The target is a DUF7734 domain-containing protein from an unclassified Limnothrix. Its binding site combines strands bearing methionine, phenylalanine and serine side chains with loops that offer prolines, charged residues and accessible backbone. All structures and outcomes described here are computed, and none has been measured experimentally.

Target sequence: MTLLQRLERYTQGRSTEVWIVHAIVDGEPDQVMVFKGFSSSLMRPTAFDPDVPVLPPDATITAVDRAMAPFKPTEPRYLDQGLSIDHVDALLAAADC

Starting minibinder, 63 residues: GGRPMTEAERRELLEYVVRNVSPEHRNRALRILKILFRTEGSVEDAIEKLEQFLEAAAAAAYQ

The two are predicted to dock like this:
Amino acid sequence: MTLLQRLERYTQGRSTEVWIVHAIVDGEPDQVMVFKGFSSSLMRPTAFDPDVPVLPPDATITAVDRAMAPFKPTEPRYLDQGLSIDHVDALLAAADC
Amino acid sequence: GGRPMTEAERRELLEYVVRNVSPEHRNRALRILKILFRTEGSVEDAIEKLEQFLEAAAAAAYQ
């Protein structure tokens, strides 16, 4: 499972959390919101086919933020900010995700 | 276990998107619906999940 798929699974049961995955896609910054079992890029067009990954396999994830829902970019309520892939991997493993 | 949504339920959800979701969010909505077609739930539960995600995405999109 990809990191985004694991975060989708994690958020299915955690409706109070919104996650923002920061990435570089084709040399450009992107932000992917993960909330209540779904994900979508906030900056790039979304493929309607769910079998097309939201992040292409060559994307580079640069940081992950975890916030209380609702996420408001002007007044965010971060639980964690700037998490590395390794930290998120450990958190998800501890939650059996 | 669950069951797949019927063709009538899928049509009802697709019609909901045509009536209620603006073109700039259409692909996001269709993606979520295709995922929901694979899971258990009522049409009402699917609409609720779709609306909650679209609202959250709209709130998060700027800045």
């Amino acid at each position: 499972m990809t990191l985004l798929q694991r975060l989708e699974r994690y958020t299915q049961g955690r409706s109070t959390e919104v996650w923002i995955v920061h990435a570089i896609v084709d040399g450009e910054p992107d932000q992917v919101m993960v909330f209540k079992g779904f994900s979508s890029s906030l900056m790039r067009p979304t493929a309607f086919d769910p079998d097309v990954p939201v992040l292409p396999p060559d994307a580079t994830i640069t940081a992950v933020d975890r916030a209380m829902a609702p996420f408001k970019p002007t007044e965010p309520r971060y639980l964690d900010q700037g998490l590395s892939i390794d930290h998120v991997d450990a958190l998800l493993a501890a939650a059996d995700c | 276990g669950g069951r797949p949504m019927t063709e009538a339920e899928r049509r009802e959800l697709l019609e909901y998107v045509v009536r209620n979701v603006s073109p700039e969010h259409r692909n996001r909505a269709l993606r979520i619906l295709k995922i929901l077609f694979r899971t258990e739930g009522s049409v009402e539960d699917a609409i609720e999940k779709l609306e909650q995600f679209l609202e959250a995405a709209a709130a998060a999109a700027y800045q």

Initially, the binder's second helix lies against target F38, S40 and the loop from T46 to V52, while its third helix reaches target M33, F35, K36 and L42. Each design is made from, and compared with, the best sequence so far, called the parent sequence.

## Design 1: A60→I

Binder A60, in the third helix, touches target L42. Under the A60→I replacement, interaction with the target is predicted to be favoured. Isoleucine reaches target I20, M33 and F71 as well as L42, and neighbouring binder residues gain contacts with target F71 and P73. The larger side chain probably covers this hydrophobic patch more fully, and it is carried forward.

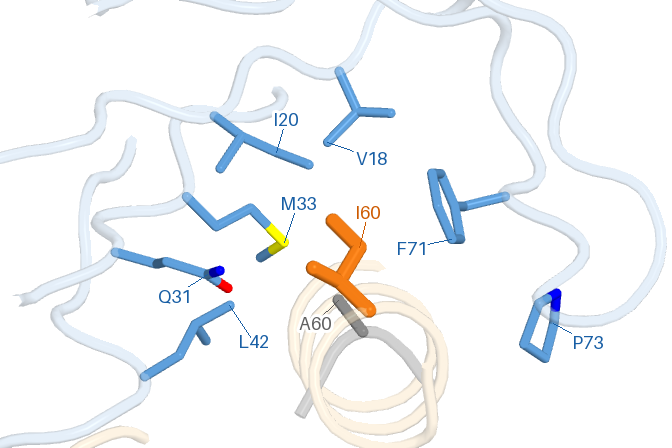
A60→I, with the old side chain in gray, the new one in orange and target residues, including I20, M33, L42 and F71, in blue. Dashes in these pictures mark polar contacts in a single prediction; some don't hold up in repeat predictions, and the text doesn't count them.

## Design 2: A57→P

Binder A57, also in the third helix, rests against target M33. Compared with the parent sequence, A57→P produces far looser predicted binding. The binder shifts, and the proline meets target P73 instead. Proline lacks the amide hydrogen needed for helical hydrogen bonding, so distortion of the helix is a likely cause.

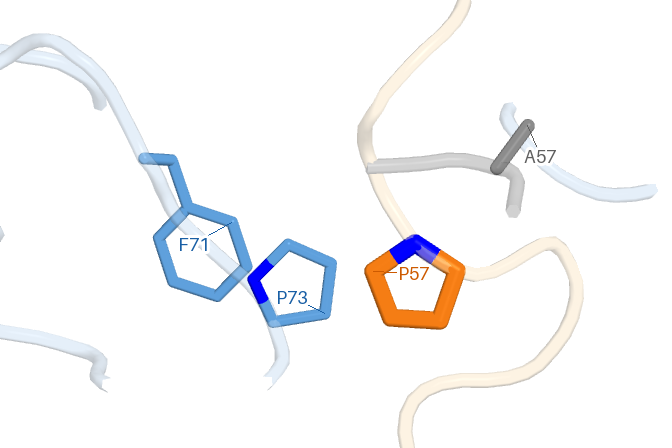
A57→P near target F71 and P73, with the old binder superimposed on the new pose.

## Design 3: I32→L

Binder I32, in the second helix, contacts target F38. The I32→L variant is predicted to be about as good a binder as the parent sequence. Leucine meets the same ring, suggesting that either aliphatic shape serves, and I32 stays.

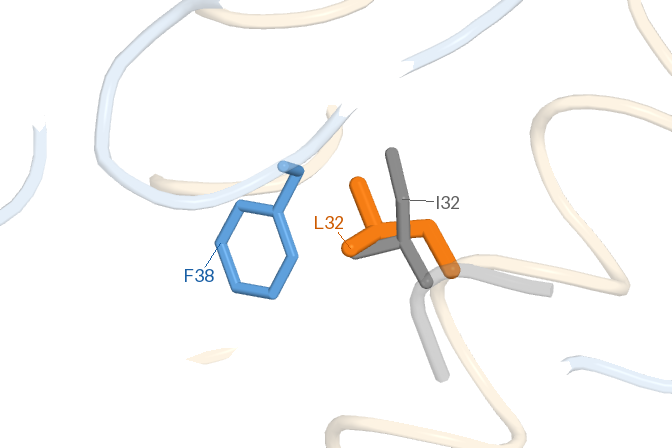
I32→L beside target F38.

## Design 4: S22→A

Binder S22 lies in a loop and makes no lasting contact with the target. The model suggests that S22→A leaves affinity about where it was. Alanine is likewise unengaged, which probably explains the indifference, and serine is retained.

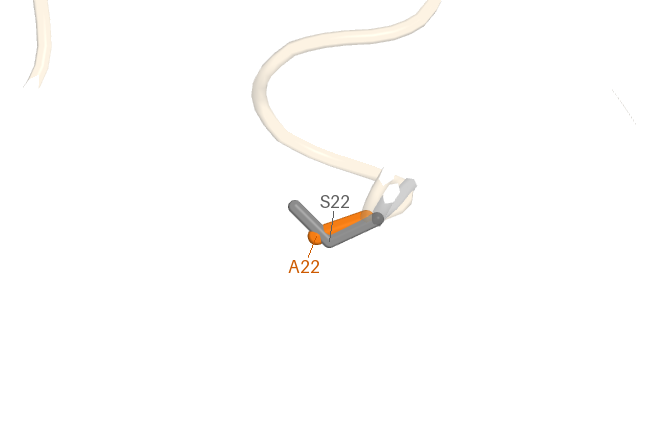
S22→A, with no target residue near enough to be shown.

## Design 5: R38→Y

Binder R38, in the second helix, forms a salt bridge with target D51. Under R38→Y, the interaction is predicted to be disfavoured. Tyrosine finds no stable partner, and the lost charge pairing is the likely cost.

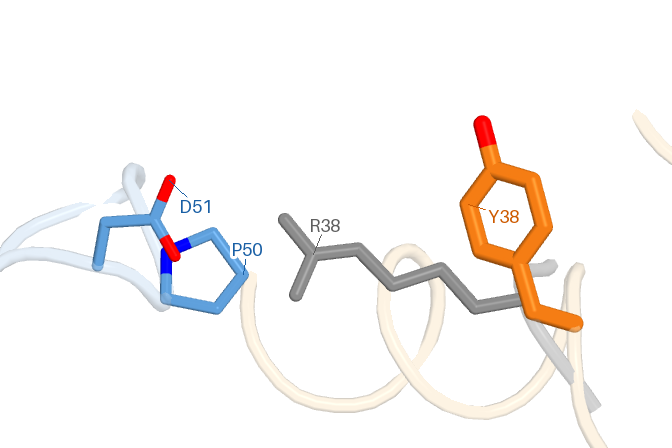
R38→Y near target P50 and D51.

## Design 6: L36→H, R38→E, A59→P, Y62→N

In the binder's second helix, L36 touches target F38 and R38 pairs with target D51. In the third, A59 contacts target F71 and P73, and Y62 also meets P73. Together, the replacements produce far looser predicted binding than the parent sequence. The binder cannot be placed reliably, so there are no new contacts to interpret. Repulsion from target D51, a proline within a helix and lost hydrophobic surface may all contribute.

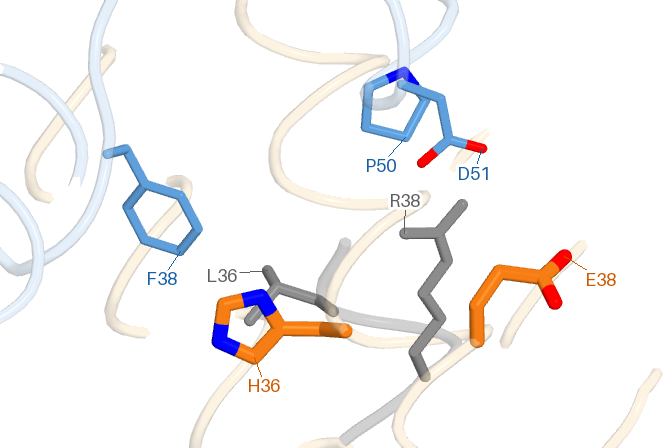
R38→E and L36→H superimposed on the earlier pose, near target F38, P50 and D51.

## Design 7: R28→F

Binder R28, in the second helix, hydrogen bonds to target S40 and the backbone of S41. The R28→F variant is predicted to be a far worse binder than the parent sequence. Phenylalanine still touches S40, but its ring cannot make those bonds, which suggests that this position needs polar bonding as well as bulk.

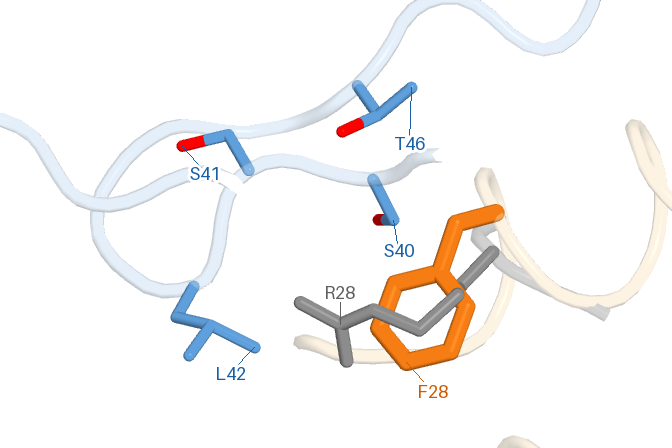
R28→F beside target S40, S41, L42 and T46.

## Design 8: R31→Y, K34→Q, L36→A, Q52→L

In the binder's second helix, R31 hydrogen bonds to the target backbone at A47, D49, P50 and V52, K34 lies against target F48 and P50, and L36 meets target F38. Binder Q52, in the third helix, hydrogen bonds to target K36. The model suggests that these replacements leave affinity far lower than before.

Tyrosine touches target S40, T46 and P50 without the backbone bonds, and glutamine only grazes the loop. Alanine keeps the contact with F38, while leucine turns to target M33, F35 and F71. A weakened hold on the loop is plausible, but no single replacement can be blamed.

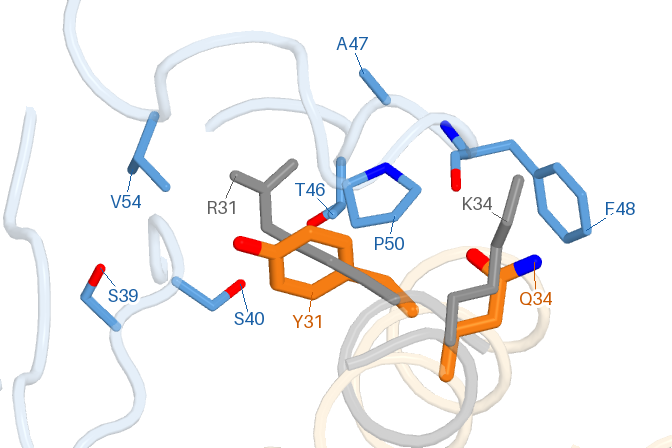
R31→Y and K34→Q near target S40, T46, F48 and P50.

## Design 9: I32→F

This replacement puts an aromatic ring where binder I32 meets target F38. Under I32→F, the modelled interaction is disfavoured. The contact with F38 persists, so contacts alone do not explain the result. Since leucine is tolerated, the ring may simply be too bulky or rigid.

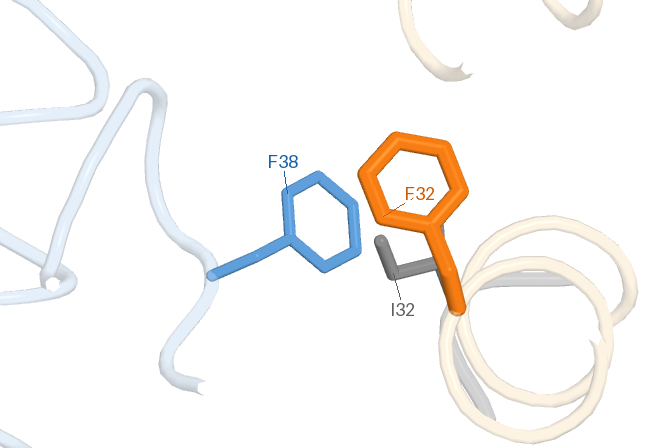
I32→F beside target F38.

## Design 10: R28→M, L30→T, R31→K, F53→W

Binder R28 bonds to target S40 and S41, L30 touches target F48, and R31 bonds to the loop backbone. Binder F53, in the third helix, covers target M33, F35 and F38 to S40. Relative to the parent sequence, the combination produces far looser computed binding.

Methionine touches only target T46, lysine touches only target P50, and threonine has no regular partner. Tryptophan keeps most of the old packing and adds a hydrogen bond to the backbone of target F35, but the salt bridge to target D51 disappears. The combined losses along the second helix probably outweigh any gain.

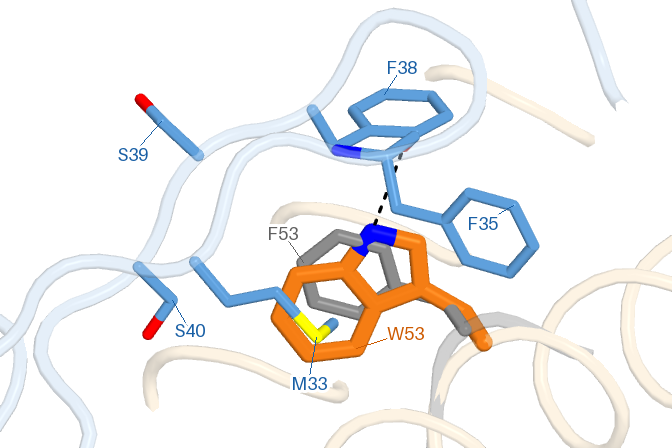
F53→W among target M33, F35, F38, S39 and S40.

## Design 11: R28→M, L30→K, R31→Y, F53→M

The same binder positions change here: R28 at the target's serines, L30 and R31 at its loop, and F53 on its strands. This variant is expected to be a far worse binder than the parent sequence. No dependable arrangement of the complex emerges. Removing both arginines and the aromatic ring may leave too little to orient the binder, though their effects cannot be separated.

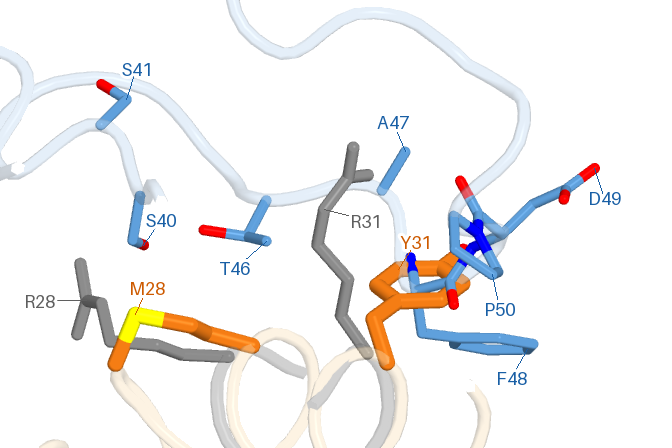
R31→Y and R28→M superimposed on the earlier pose, near target S40, S41 and T46 to P50.

## Design 12: R31→A

Binder R31 lies against target T46 and P50 and hydrogen bonds to the surrounding loop backbone. The model suggests that R31→A leaves affinity higher than before, and this becomes the parent sequence.

The binder shifts, with alanine against target T46 and F48. Binder R28 exchanges its bond to target S40 for bonds to T46 and the R44 backbone, while binder K34 bonds to the backbone of target F48. The small side chain apparently permits another way of seating the helix, so the loss of R31 need not explain the earlier combined results.

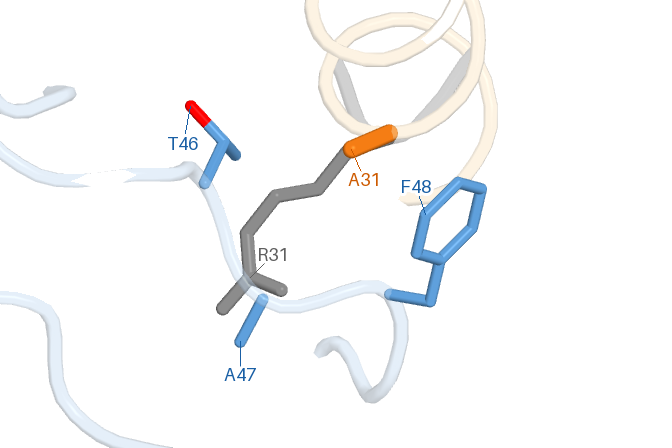
R31→A near target T46, A47 and F48, with the old binder superimposed on the new pose.

## Design 13: K49→L

Binder K49, in the third helix, contacts target F35 and K36 and hydrogen bonds to the K36 backbone. Under K49→L, the interaction is predicted to be disfavoured. Leucine meets target F35 and F38 without that bond, binder A31 loses its loop contacts, and binder K34 loses its bond to target F48. In this background, the new packing seems insufficient compensation.

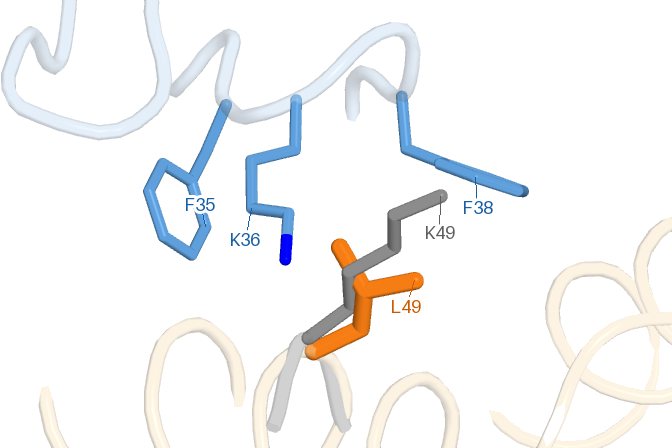
K49→L beside target F35, K36 and F38.

## Design 14: I60→F

Binder I60 now sits against target L42 and P73. Compared with the parent sequence, I60→F produces far looser predicted binding. Phenylalanine keeps L42 but meets target Q31 in place of P73. The patch that favours isoleucine over alanine probably accommodates a broad ring poorly.

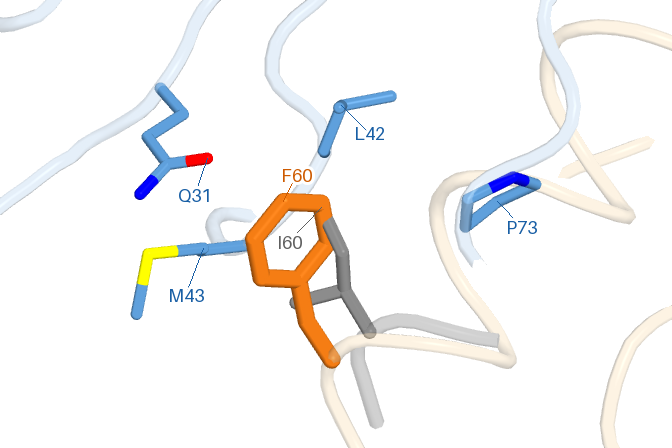
I60→F near target Q31, L42, M43 and P73.

## Design 15: E24→Q, A31→R, E40→G, K49→L

Binder E24 and E40 lie in loops without persistent target contacts. Binder A31 touches target T46 and F48, and K49 engages target F35 and K36. The variant is predicted to be a better binder than the parent sequence, and all four replacements are carried forward.

The restored R31 bonds to the loop backbone again, binder R28 regains target S40, and L49 lies against target F35 and F38. Binder Q24 and G40 remain unengaged. Because K49→L alone is unfavourable, its effect may depend on the pose associated with R31. Removing two negative charges could also contribute, so the credit belongs to the combination.

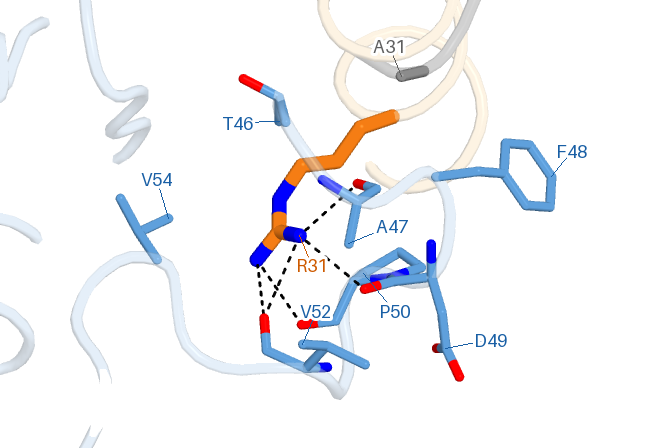
A31→R beside target A47, F48, D49, P50 and V52.

## Design 16: I60→V

Binder I60 still contacts target L42 and P73. The model suggests that I60→V leaves affinity essentially unchanged. Valine keeps both contacts, so a slightly smaller branched side chain appears sufficient. The parent sequence retains isoleucine.

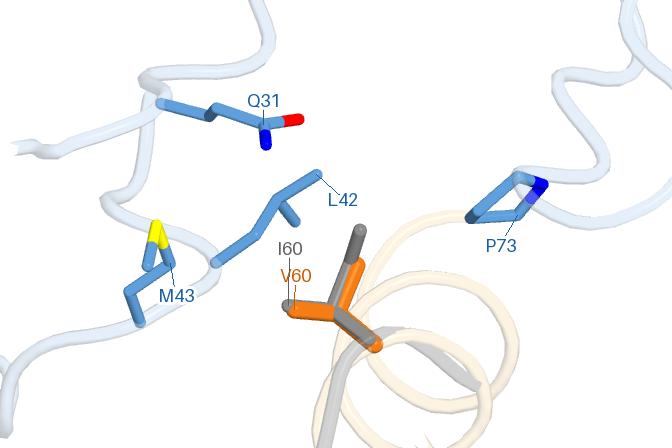
I60→V near target Q31, L42, M43 and P73.

## The resulting interface

Design 15 is the best overall, with a confidently modelled interface and far better predicted binding than the starting sequence. Its net replacements are E24→Q, E40→G, K49→L and A60→I.

Final sequence: GGRPMTEAERRELLEYVVRNVSPQHRNRALRILKILFRTGGSVEDAIELLEQFLEAAAAIAYQ

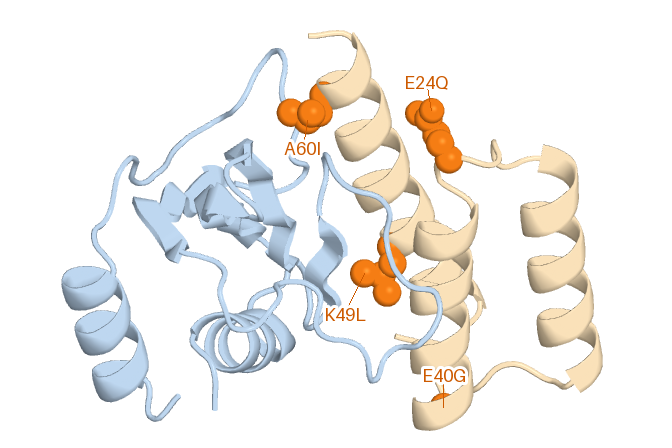
The final complex, with the target in pale blue, the binder in pale orange and side chains that differ from the start as orange spheres.

The predictions favour a second helix that combines polar anchors with aliphatic packing. Binder R28 hydrogen bonds around target S40, R38 pairs with target D51, and isoleucine or leucine at position 32 joins I35 and L36 against target F38. Position 31 admits either arginine, bonded to the target's loop backbone, or alanine in a shifted pose.

On the third helix, the favoured designs keep binder F53 over target M33, F35 and F38, with isoleucine or valine at position 60 against target L42 and P73. Leucine at position 49 is favoured only alongside R31, Q24 and G40. The predictions argue against phenylalanine at binder positions 28, 32 and 60, proline within the third helix, loss of the positive charge at position 38, and removal of several anchoring side chains at once.